Client: A phenylalanine on one of my target's strands lies beneath both CDR1 and CDR3 of my nanobody. The target is a bacterial protein containing an ATP synthase F1 delta/epsilon subunit N-terminal domain.

Target: MAEQPRFKVKVFSPYQTFYKGTALSLSAQNATGPFDVLFNHGNFFTLISPGIVRVDTGYDTVEIEVTRGIMRVADNNVTLFANV

Starting nanobody: QVQLVESGGGLVQAGGSLRLSCTASGYTFDDFFLAWYRQAPGKERELVAAIFGGGFETYADSVKGRFTISRDNTKNTVSLQMDSLKPEDTAVYYCNAVDDNGGADDDKRFWGQGTQVTVSS

Here is the predicted structure of the unmutated complex.
């Protein structure tokens, strides 16, 4: 039985890395409302609205409080430049 | 080895303008997160403006409408145009570049040495 596909996630700031690893899904929010990222999500950039970004690692859930951020989704990589 | 060199700081009267520039050597800015931070005496370093690949820009509320970040990849330069300067804008301004490196190695984070901006009333 094939495992669920994973994508890479990095959440960092100019000073530290909050999370670096793989994920089954990521949930976040932007000006249009909440959204989810899964494997093979289309490419986009977005500003992140204040709230909790949740990363489902398949083993646990990592929650990162973000006051403001910039997210890039491309090539099964998610990069969140948080609290910028 | 990447080096960031800031220029354009100085003394200016309130209401005046300055343009800061930061030039990188040893790296190309194509996909870097690029930002300007500032630090006034006795305060923590704070974000002023950031520009991301694809052209997204963000600004501190205190500078919106007065400051403009831009980048020129052909000159490997990020700039901060500062208009309508106020005495509270007085600080050391730092250029910052962060490469996300696609998750391969630890983050590459670079800071310039800073340039002083002083706004007198």
């Amino acid at each position: 039985m094939a495992e669920q596909p994973r994508f890479k996630v990095k959440v960092f700031s100019p000073y530290q890395t909050f999370y670096k690893g793989t994920a089954l899904s990521l949930s976040a929010q932007n000006a249009t409302g909440p959204f989810d990222v899964l494997f093979n999500h289309g490419n986009f950039f977005t500003l992140i609205s204040p709230g909790i970004v949740r990363v489902d690692t398949g083993y646990d859930t990592v929650e990162i409080e973000v006051t403001r951020g910039i997210m890039r989704v491309a090539d099964n990589n998610v990069t969140l430049f948080a609290n910028v | 080895q990447v080096q960031l060199v800031e220029s354009g700081g100085g003394l200016v009267q309130a209401g005046g303008s300055l343009r800061l520039s930061c030039t990188a050597s040893g790296y190309t800015f194509d996909d870097f997160f690029l930002a300007w931070y500032r630090q006034a005496p006795g305060k923590e370093r704070e974000l002023v403006a950031a520009i991301f690949g694809g052209g997204f820009e963000t600004y501190a509320d205190s500078v919106k409408g007065r400051f403009t970040i831009s980048r020129d990849n052909t000159k490997n330069t990020v700039s901060l145009q500062m208009d309508s300067l106020k005495p509270e804008d007085t600080a050391v301004y730092y250029c910052n570049a962060v490469d996300d490196n696609g998750g391969a190695d630890d983050d590459k984070r670079f800071w310039g040495q800073g340039t002083q901006v002083t706004v007198s009333s």

Consultant: That is the target's Phe12, numbering each chain sequentially rather than by an antibody scheme. Every structure here, and every rise or fall in binding, is computed, with no measurement to confirm it.

Client: What about Phe29Leu in the binder's CDR1? Phe29 has no lasting contact with the target.

Consultant: Computed binding is essentially unchanged. Leucine makes no lasting contact either, so the starting design remains the current lead.

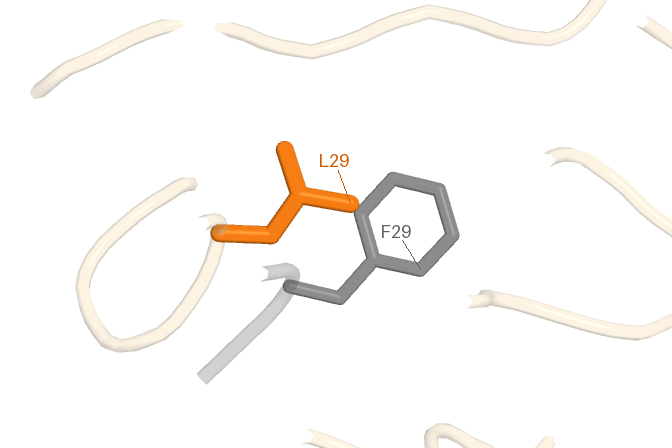
Phe29Leu, with the old side chain gray and the new one orange; target residues, blue in close-ups, are too distant to appear here. Dashes in these pictures mark polar contacts in a single prediction; a bond that most other predictions lack is treated as absent in the text.

Client: Take Phe33Val, Phe52Met, Thr58Asp and Asp99Ser together. On the target, Phe33 touches Phe12, Ile70, Thr79 and Phe81; Phe52 touches Phe45, Ile70 and Arg72; Thr58 meets Ile70; and Asp99 grazes Phe12.

Consultant: This variant is predicted to bind far better and becomes the current lead. Val33 keeps the target's Phe12 and Phe81, while flexible Met52 adds Met71 and Thr79. Asp58 forms a salt bridge with target Arg68, and Ser99 hydrogen-bonds to target Lys10. Slimmer side chains may settle more easily onto this hydrophobic face, but no single replacement can take the credit.

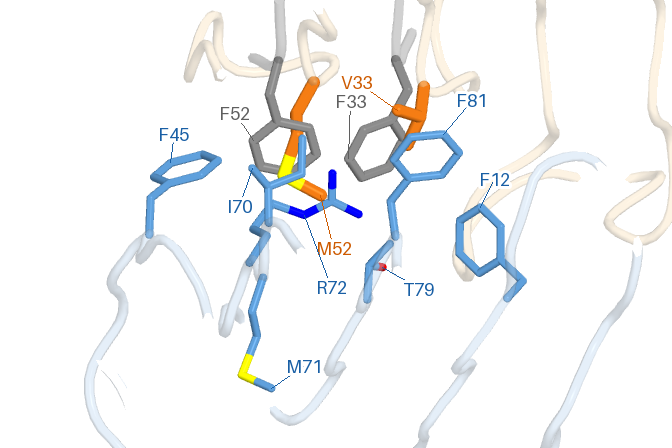
Phe52Met and Phe33Val beside target Phe12, Phe45, Ile70 and Phe81.

Client: And Asp100Asn in CDR3? Asp100 has a salt bridge with target Arg72.

Consultant: Computed binding goes up, so we carry it forward. Asn100 rests on the target's Phe12 and Thr79, hydrogen-bonds to Thr79 and makes a backbone hydrogen bond with Arg72. The binder's Asp31 takes over the salt bridge. A neutral amide is probably easier to bury beside an aromatic ring than a charge is.

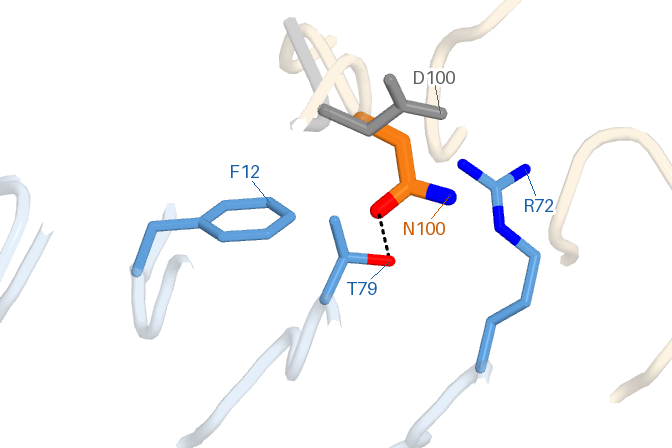
Asp100Asn with target Phe12, Arg72 and Thr79.

Client: Suppose we combine Asp31Asn, Phe56Ala, Asp58Gly and Asp107Phe. The aspartates pair with the target's Arg72, Arg68, and Lys10 and Lys20, respectively. Phe56 covers its Phe45, Thr46, Leu47 and Ile70.

Consultant: The prediction is much worse binding, and we keep the current lead. No reliable pose emerges, so I cannot describe new contacts. Stripping away complementary charges and a hydrophobic ring together plausibly leaves too little to position the nanobody.

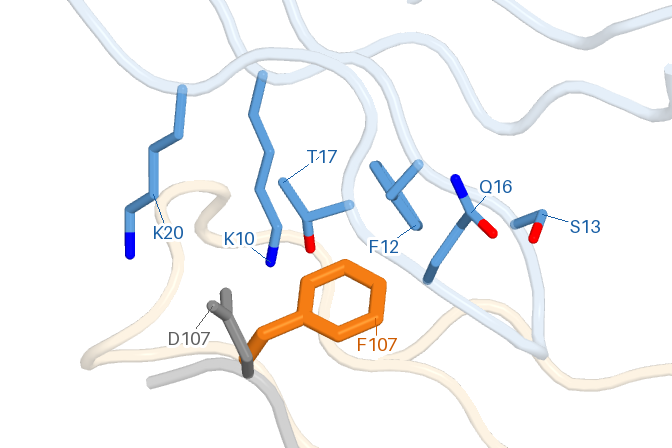
Asp107Phe laid onto the earlier pose, near target Lys10, Thr17 and Lys20.

Client: How about Val33Tyr, Met52Val, Phe56Val and Arg109Ala? Val33 touches target Phe12 and Phe81, and Met52 and Phe56 share target Phe45 and Ile70. Arg109 hydrogen-bonds to the target's Ser13 backbone and Thr17.

Consultant: They are predicted to destabilize the complex greatly and are dropped. The pose shifts: Tyr33 leaves target Phe12, Val52 touches less, Val56 loses steady contact and Ala109 only brushes the target. Added bulk at 33 with shorter CDR2 side chains may spoil the fit.

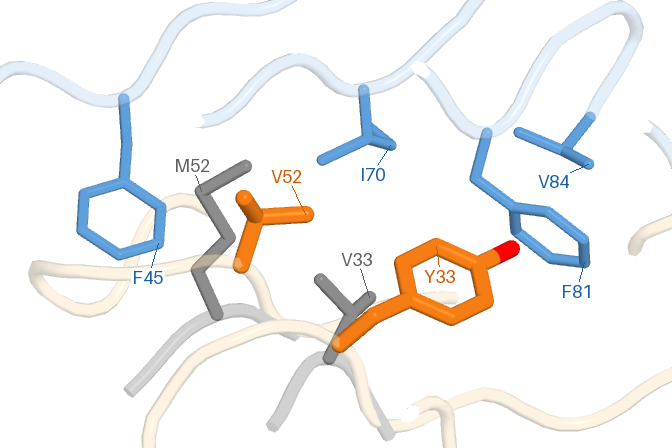
Met52Val and Val33Tyr, with the old binder laid onto the new pose, near target Phe45, Ile70 and Phe81.

Client: What of Gly102Val, Gly103Asn and Arg109Ser, all in CDR3? The glycines skim the target around Lys8 and Asn77. Besides its hydrogen bonds, Arg109 lies against target Tyr15 and Gln16.

Consultant: This one is predicted to bind better and takes over as the current lead. Val102 nestles against the target's Lys8, Val9, Lys10 and Asn77, Asn103 hydrogen-bonds to Lys8, and Ser109 sits on Pro14, hydrogen-bonding to its backbone. Replacing glycines may add contact and steady the loop, though the individual contributions are unresolved.

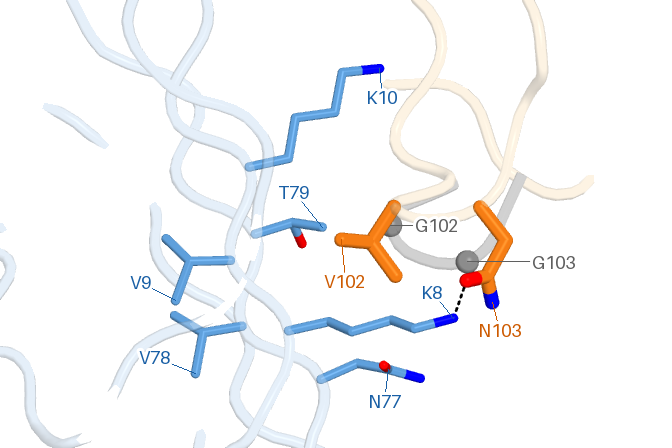
Gly102Val and Gly103Asn with target Lys8, Val9, Lys10 and Asn77.

Client: Does Asp106Glu matter? Asp106 only just reaches target Lys20.

Consultant: Computed binding stays about level, and the current lead stands. The longer acid finds no steady partner.

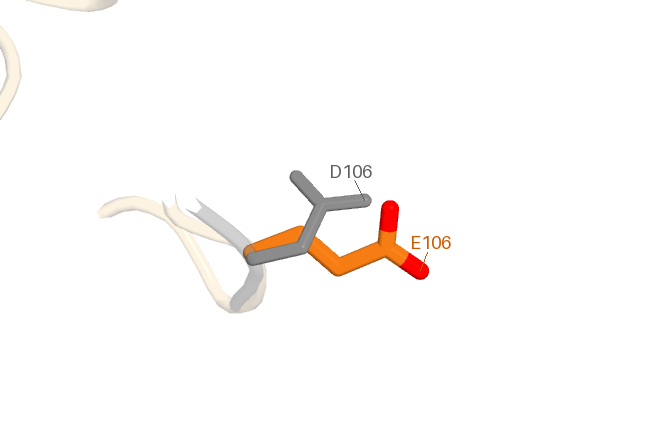
Asp106Glu, with no target residue near enough to draw.

Client: Consider Val33Ile, Tyr59Arg, Asn100Ser and Ser109Ala. On the target, Val33 touches Phe12 and Phe81, Tyr59's backbone bonds to Arg68, Asn100 bonds to Arg72 and Thr79, and Ser109 bonds to Pro14.

Consultant: Computed binding goes down, so they are set aside. Ile33 and Arg59 preserve the old contacts, but Ser100 and Ala109 lose their hydrogen bonds, and Asp31's salt bridge to target Arg72 disappears. Those polar losses are a likely cause.

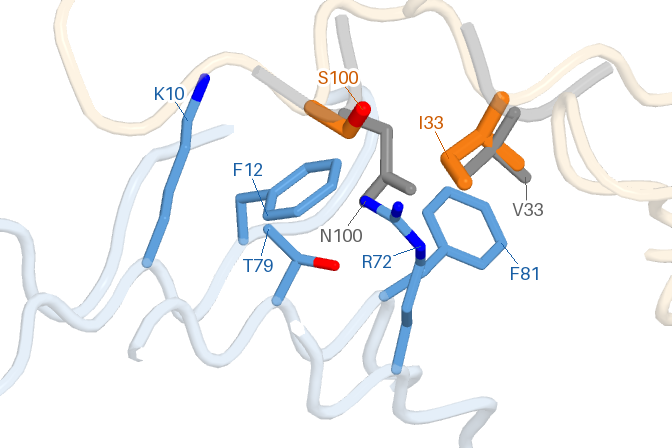
Asn100Ser and Val33Ile among target Phe12, Arg72, Thr79 and Phe81.

Client: And Asn101Asp, where the asparagine hardly touches target Lys10?

Consultant: No real change is predicted, and it is not adopted. Asp101 makes a backbone hydrogen bond with that lysine, but its charge gains no salt bridge.

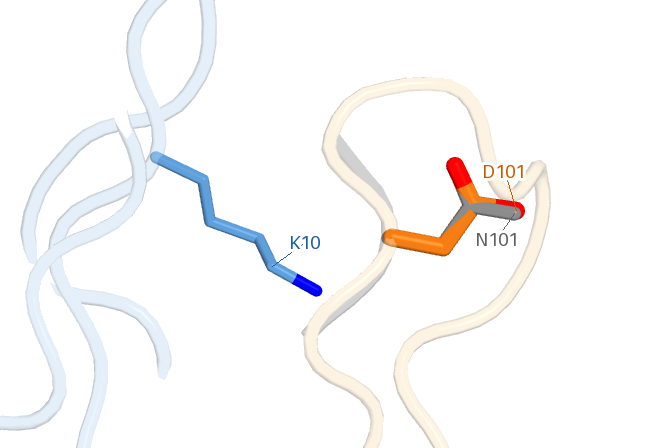
Asn101Asp beside target Lys10.

Client: What happens with Met52Phe, Tyr59Lys, Val102Ile and Ser109Ala? Met52 now touches target Phe45 and Ile70, and Val102 the Lys8 to Lys10 stretch and Asn77. Tyr59 and Ser109 hydrogen-bond to target Arg68 and Pro14, respectively.

Consultant: The variant is predicted to bind worse, leaving the current lead in place. Phe52 and Ile102 actually touch more of the target, and Lys59 keeps the backbone bond. Ala109 again loses its hydrogen bond and binder Val98 slips off target Pro14, which may outweigh the extra packing.

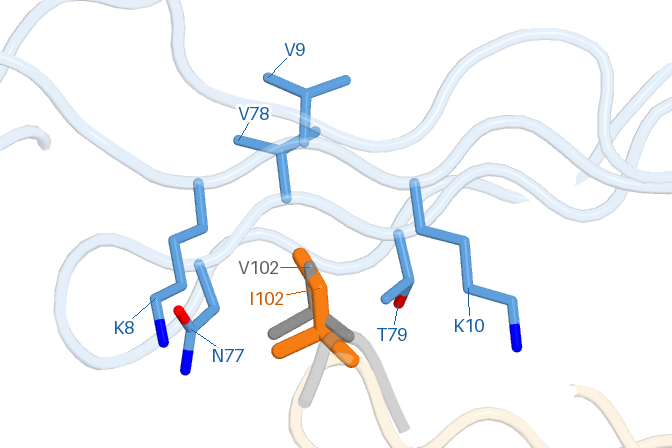
Val102Ile with target Lys8, Lys10, Asn77 and Thr79.

Client: What about Asp105Glu? Asp105 has no regular partner on the target.

Consultant: Predicted binding barely moves, so Asp105 stays. Glutamate finds no partner either, presumably remaining in solvent.

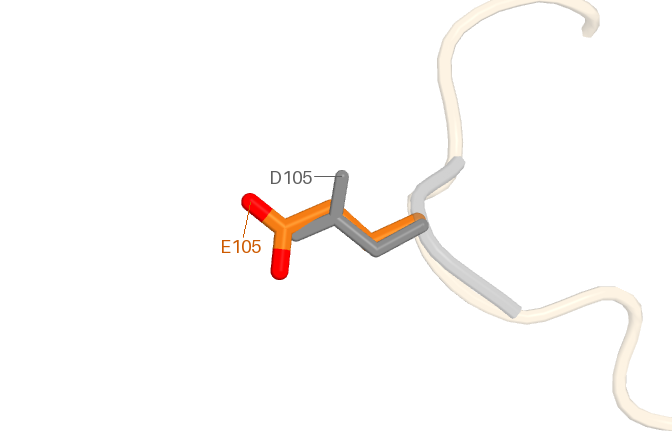
Asp105Glu, with no target residue in drawing range.

Client: Take Asp58Gln, Asp107Ser and Ser109His. On the target, Asp58 pairs with Arg68, Asp107 with Lys10 and Lys20 while bonding to Thr17, and Ser109 holds Pro14.

Consultant: Together they are predicted to destabilize the complex, and we pass on them. His109 retains the target Pro14 contacts and Gln58 bonds to the target's Gly69 backbone, but Ser107 loses touch. Giving up the salt bridges at both positions probably hurts on such a basic surface.

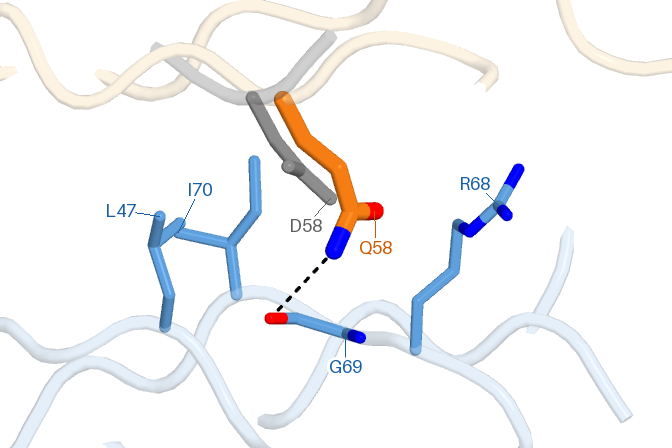
Asp58Gln with target Leu47, Arg68, Gly69 and Ile70.

Client: How does Val102Phe fare? Valine lies against target Lys8, Val9, Lys10 and Asn77.

Consultant: Computed binding is about the same, and valine is retained. Phe102 trades the target's Lys10 and Asn77 for Lys20 and Gly21, suggesting room here for different hydrophobic shapes.

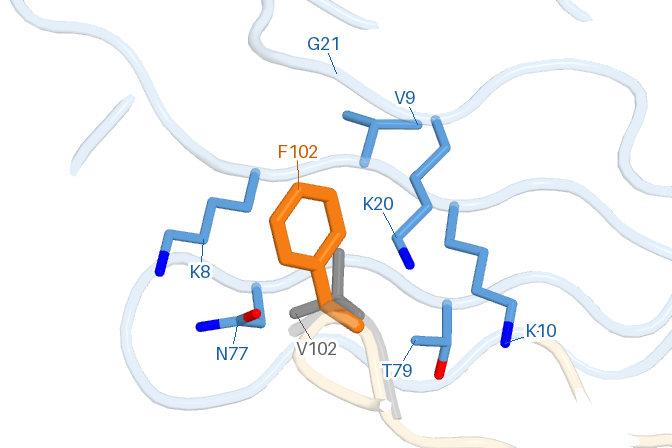
Val102Phe near target Lys8, Val9, Lys20 and Gly21.

Client: And Asp58Ser, Tyr59Gly and Asn103Gln? Asp58 and Tyr59's backbone both engage target Arg68, while Asn103 bonds to target Lys8.

Consultant: They are predicted to leave binding much as it is, so the current lead holds. Ser58 keeps only target Ile70, Gln103 loses the hydrogen bond, and Gly59 preserves the backbone bond. Apparently neither the salt bridge at 58 nor the ring at 59 is indispensable.

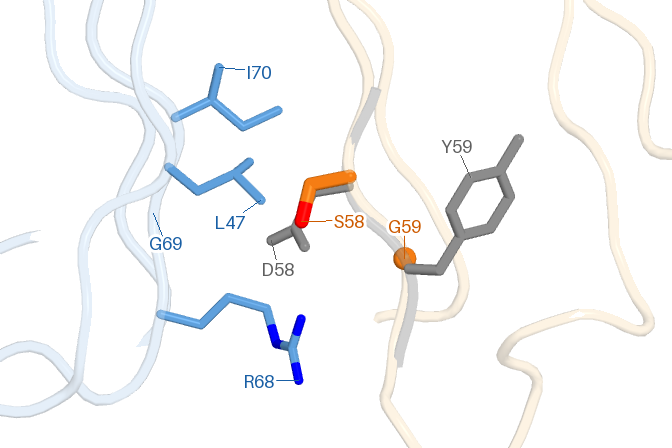
Asp58Ser and Tyr59Gly beside target Arg68 and Ile70.

Client: What about Asp58Trp alone? Besides pairing with target Arg68, the aspartate touches target Leu47 and Ile70.

Consultant: Down goes computed binding, and Asp58 stays. Tryptophan lies against the same residues without the salt bridge, while binder Tyr59 loses its backbone bond and binder Ala50 leaves target Phe81. Since serine is tolerated in the previous variant, bulk seems a likelier problem than lost charge.

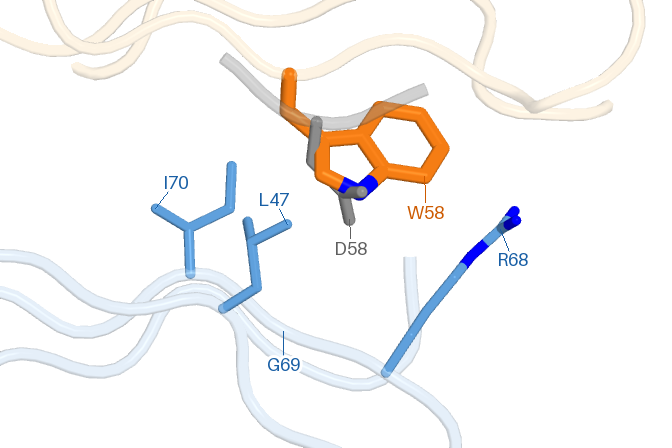
Asp58Trp against target Leu47, Arg68 and Ile70.

Client: And Phe56Leu? That CDR2 ring covers target Phe45, Thr46, Leu47 and Ile70.

Consultant: The predicted effect is negligible, so the current lead is unchanged. Leucine covers the same patch, which suggests that a sizeable hydrophobic side chain suffices without being aromatic.

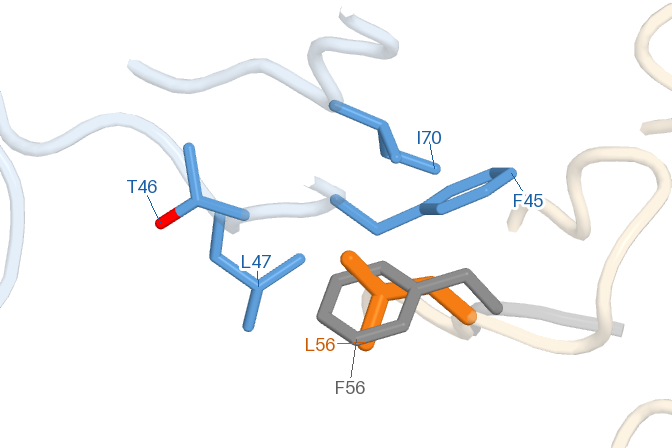
Phe56Leu over target Phe45, Thr46, Leu47 and Ile70.

Client: Suppose we use Phe56Tyr, Ser99Ala and Asp107Ala. Phe56 covers that same patch, Ser99's backbone bonds to target Lys10, and Asp107 pairs with target Lys10 and Lys20.

Consultant: This combination is predicted to bind worse and is not kept. Tyr56 retains only target Phe45, Ala99 loses the hydrogen bond, and Ala107 loses the salt bridges. The hydroxyl may suit the greasy patch poorly, but any of these losses could be responsible.

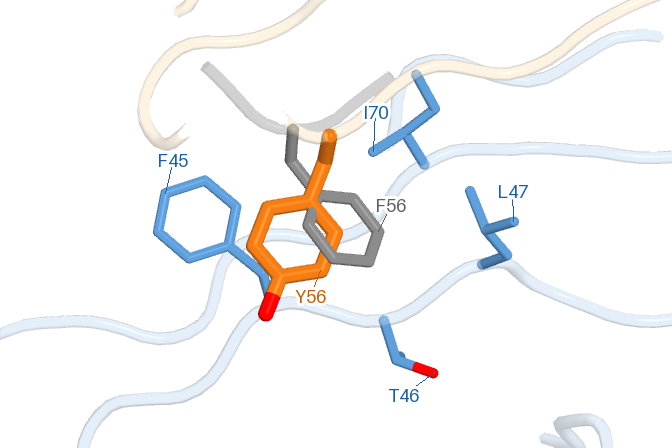
Phe56Tyr near target Phe45, Leu47 and Ile70.

Client: What does Val98Trp do? This CDR3 valine sits among target Phe12, Pro14 and Phe81.

Consultant: Computed binding goes down sharply, so valine remains. Tryptophan keeps those contacts and adds target Ser13, but binder Asn100 comes off target Phe12 and binder Val102 off target Val9. The large ring probably wedges the rest of the loop away.

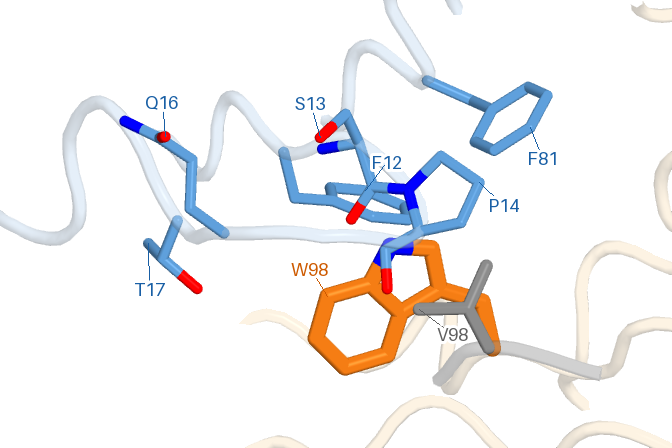
Val98Trp among target Phe12, Ser13, Pro14 and Phe81.

Client: How about Asp58Tyr, Tyr59Trp and Asn96Leu? Asp58 and Tyr59 engage target Arg68, and Asn96 touches target Pro14.

Consultant: They are predicted to destabilize the complex and are left out. Tyr58 hydrogen-bonds to target Arg68 and Leu96 reaches target Phe81, but Trp59 loses contact. Binder Ala50 also leaves Phe81, as with Asp58Trp, so crowding at 58 is again a reasonable suspect.

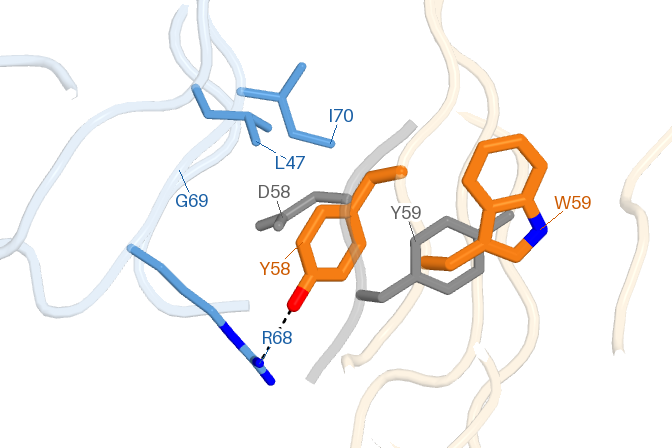
Asp58Tyr and Tyr59Trp near target Leu47, Arg68 and Ile70.

Client: Which design is best overall?

Consultant: The current lead, carrying Phe33Val, Phe52Met, Thr58Asp, Asp99Ser, Asp100Asn, Gly102Val, Gly103Asn and Arg109Ser. It is predicted to bind far better than the starting nanobody, with a confidently modelled interface.

Final nanobody: QVQLVESGGGLVQAGGSLRLSCTASGYTFDDFVLAWYRQAPGKERELVAAIMGGGFEDYADSVKGRFTISRDNTKNTVSLQMDSLKPEDTAVYYCNAVSNNVNADDDKSFWGQGTQVTVSS

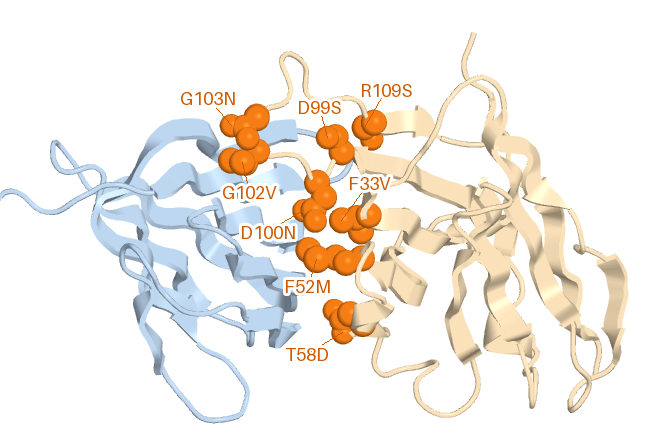
The whole final complex, with the target pale blue, the binder pale orange and side chains that differ from the start as orange spheres.

Client: So what does this target want from a binder?

Consultant: The predictions favor compact hydrophobic side chains, valines at binder positions 33 and 98, over the target's Phe12 and Phe81. Its Phe45 and Ile70 patch suits methionine at 52 and phenylalanine or leucine at 56. They also favor neutral asparagine over aspartate at 100, valine or phenylalanine at 102, and a hydrogen-bonding residue such as serine at 109, against target Pro14.

Around that core, binder aspartates at 31, 58 and 107 meet the target's arginines and lysines, although serine appears acceptable at 58 and the other two are never replaced alone. Avoid large rings at 98 and 58, and avoid removing several charge pairs together with hydrophobic cover. Conservative replacements at 29, 101, 105 and 106 make little predicted difference.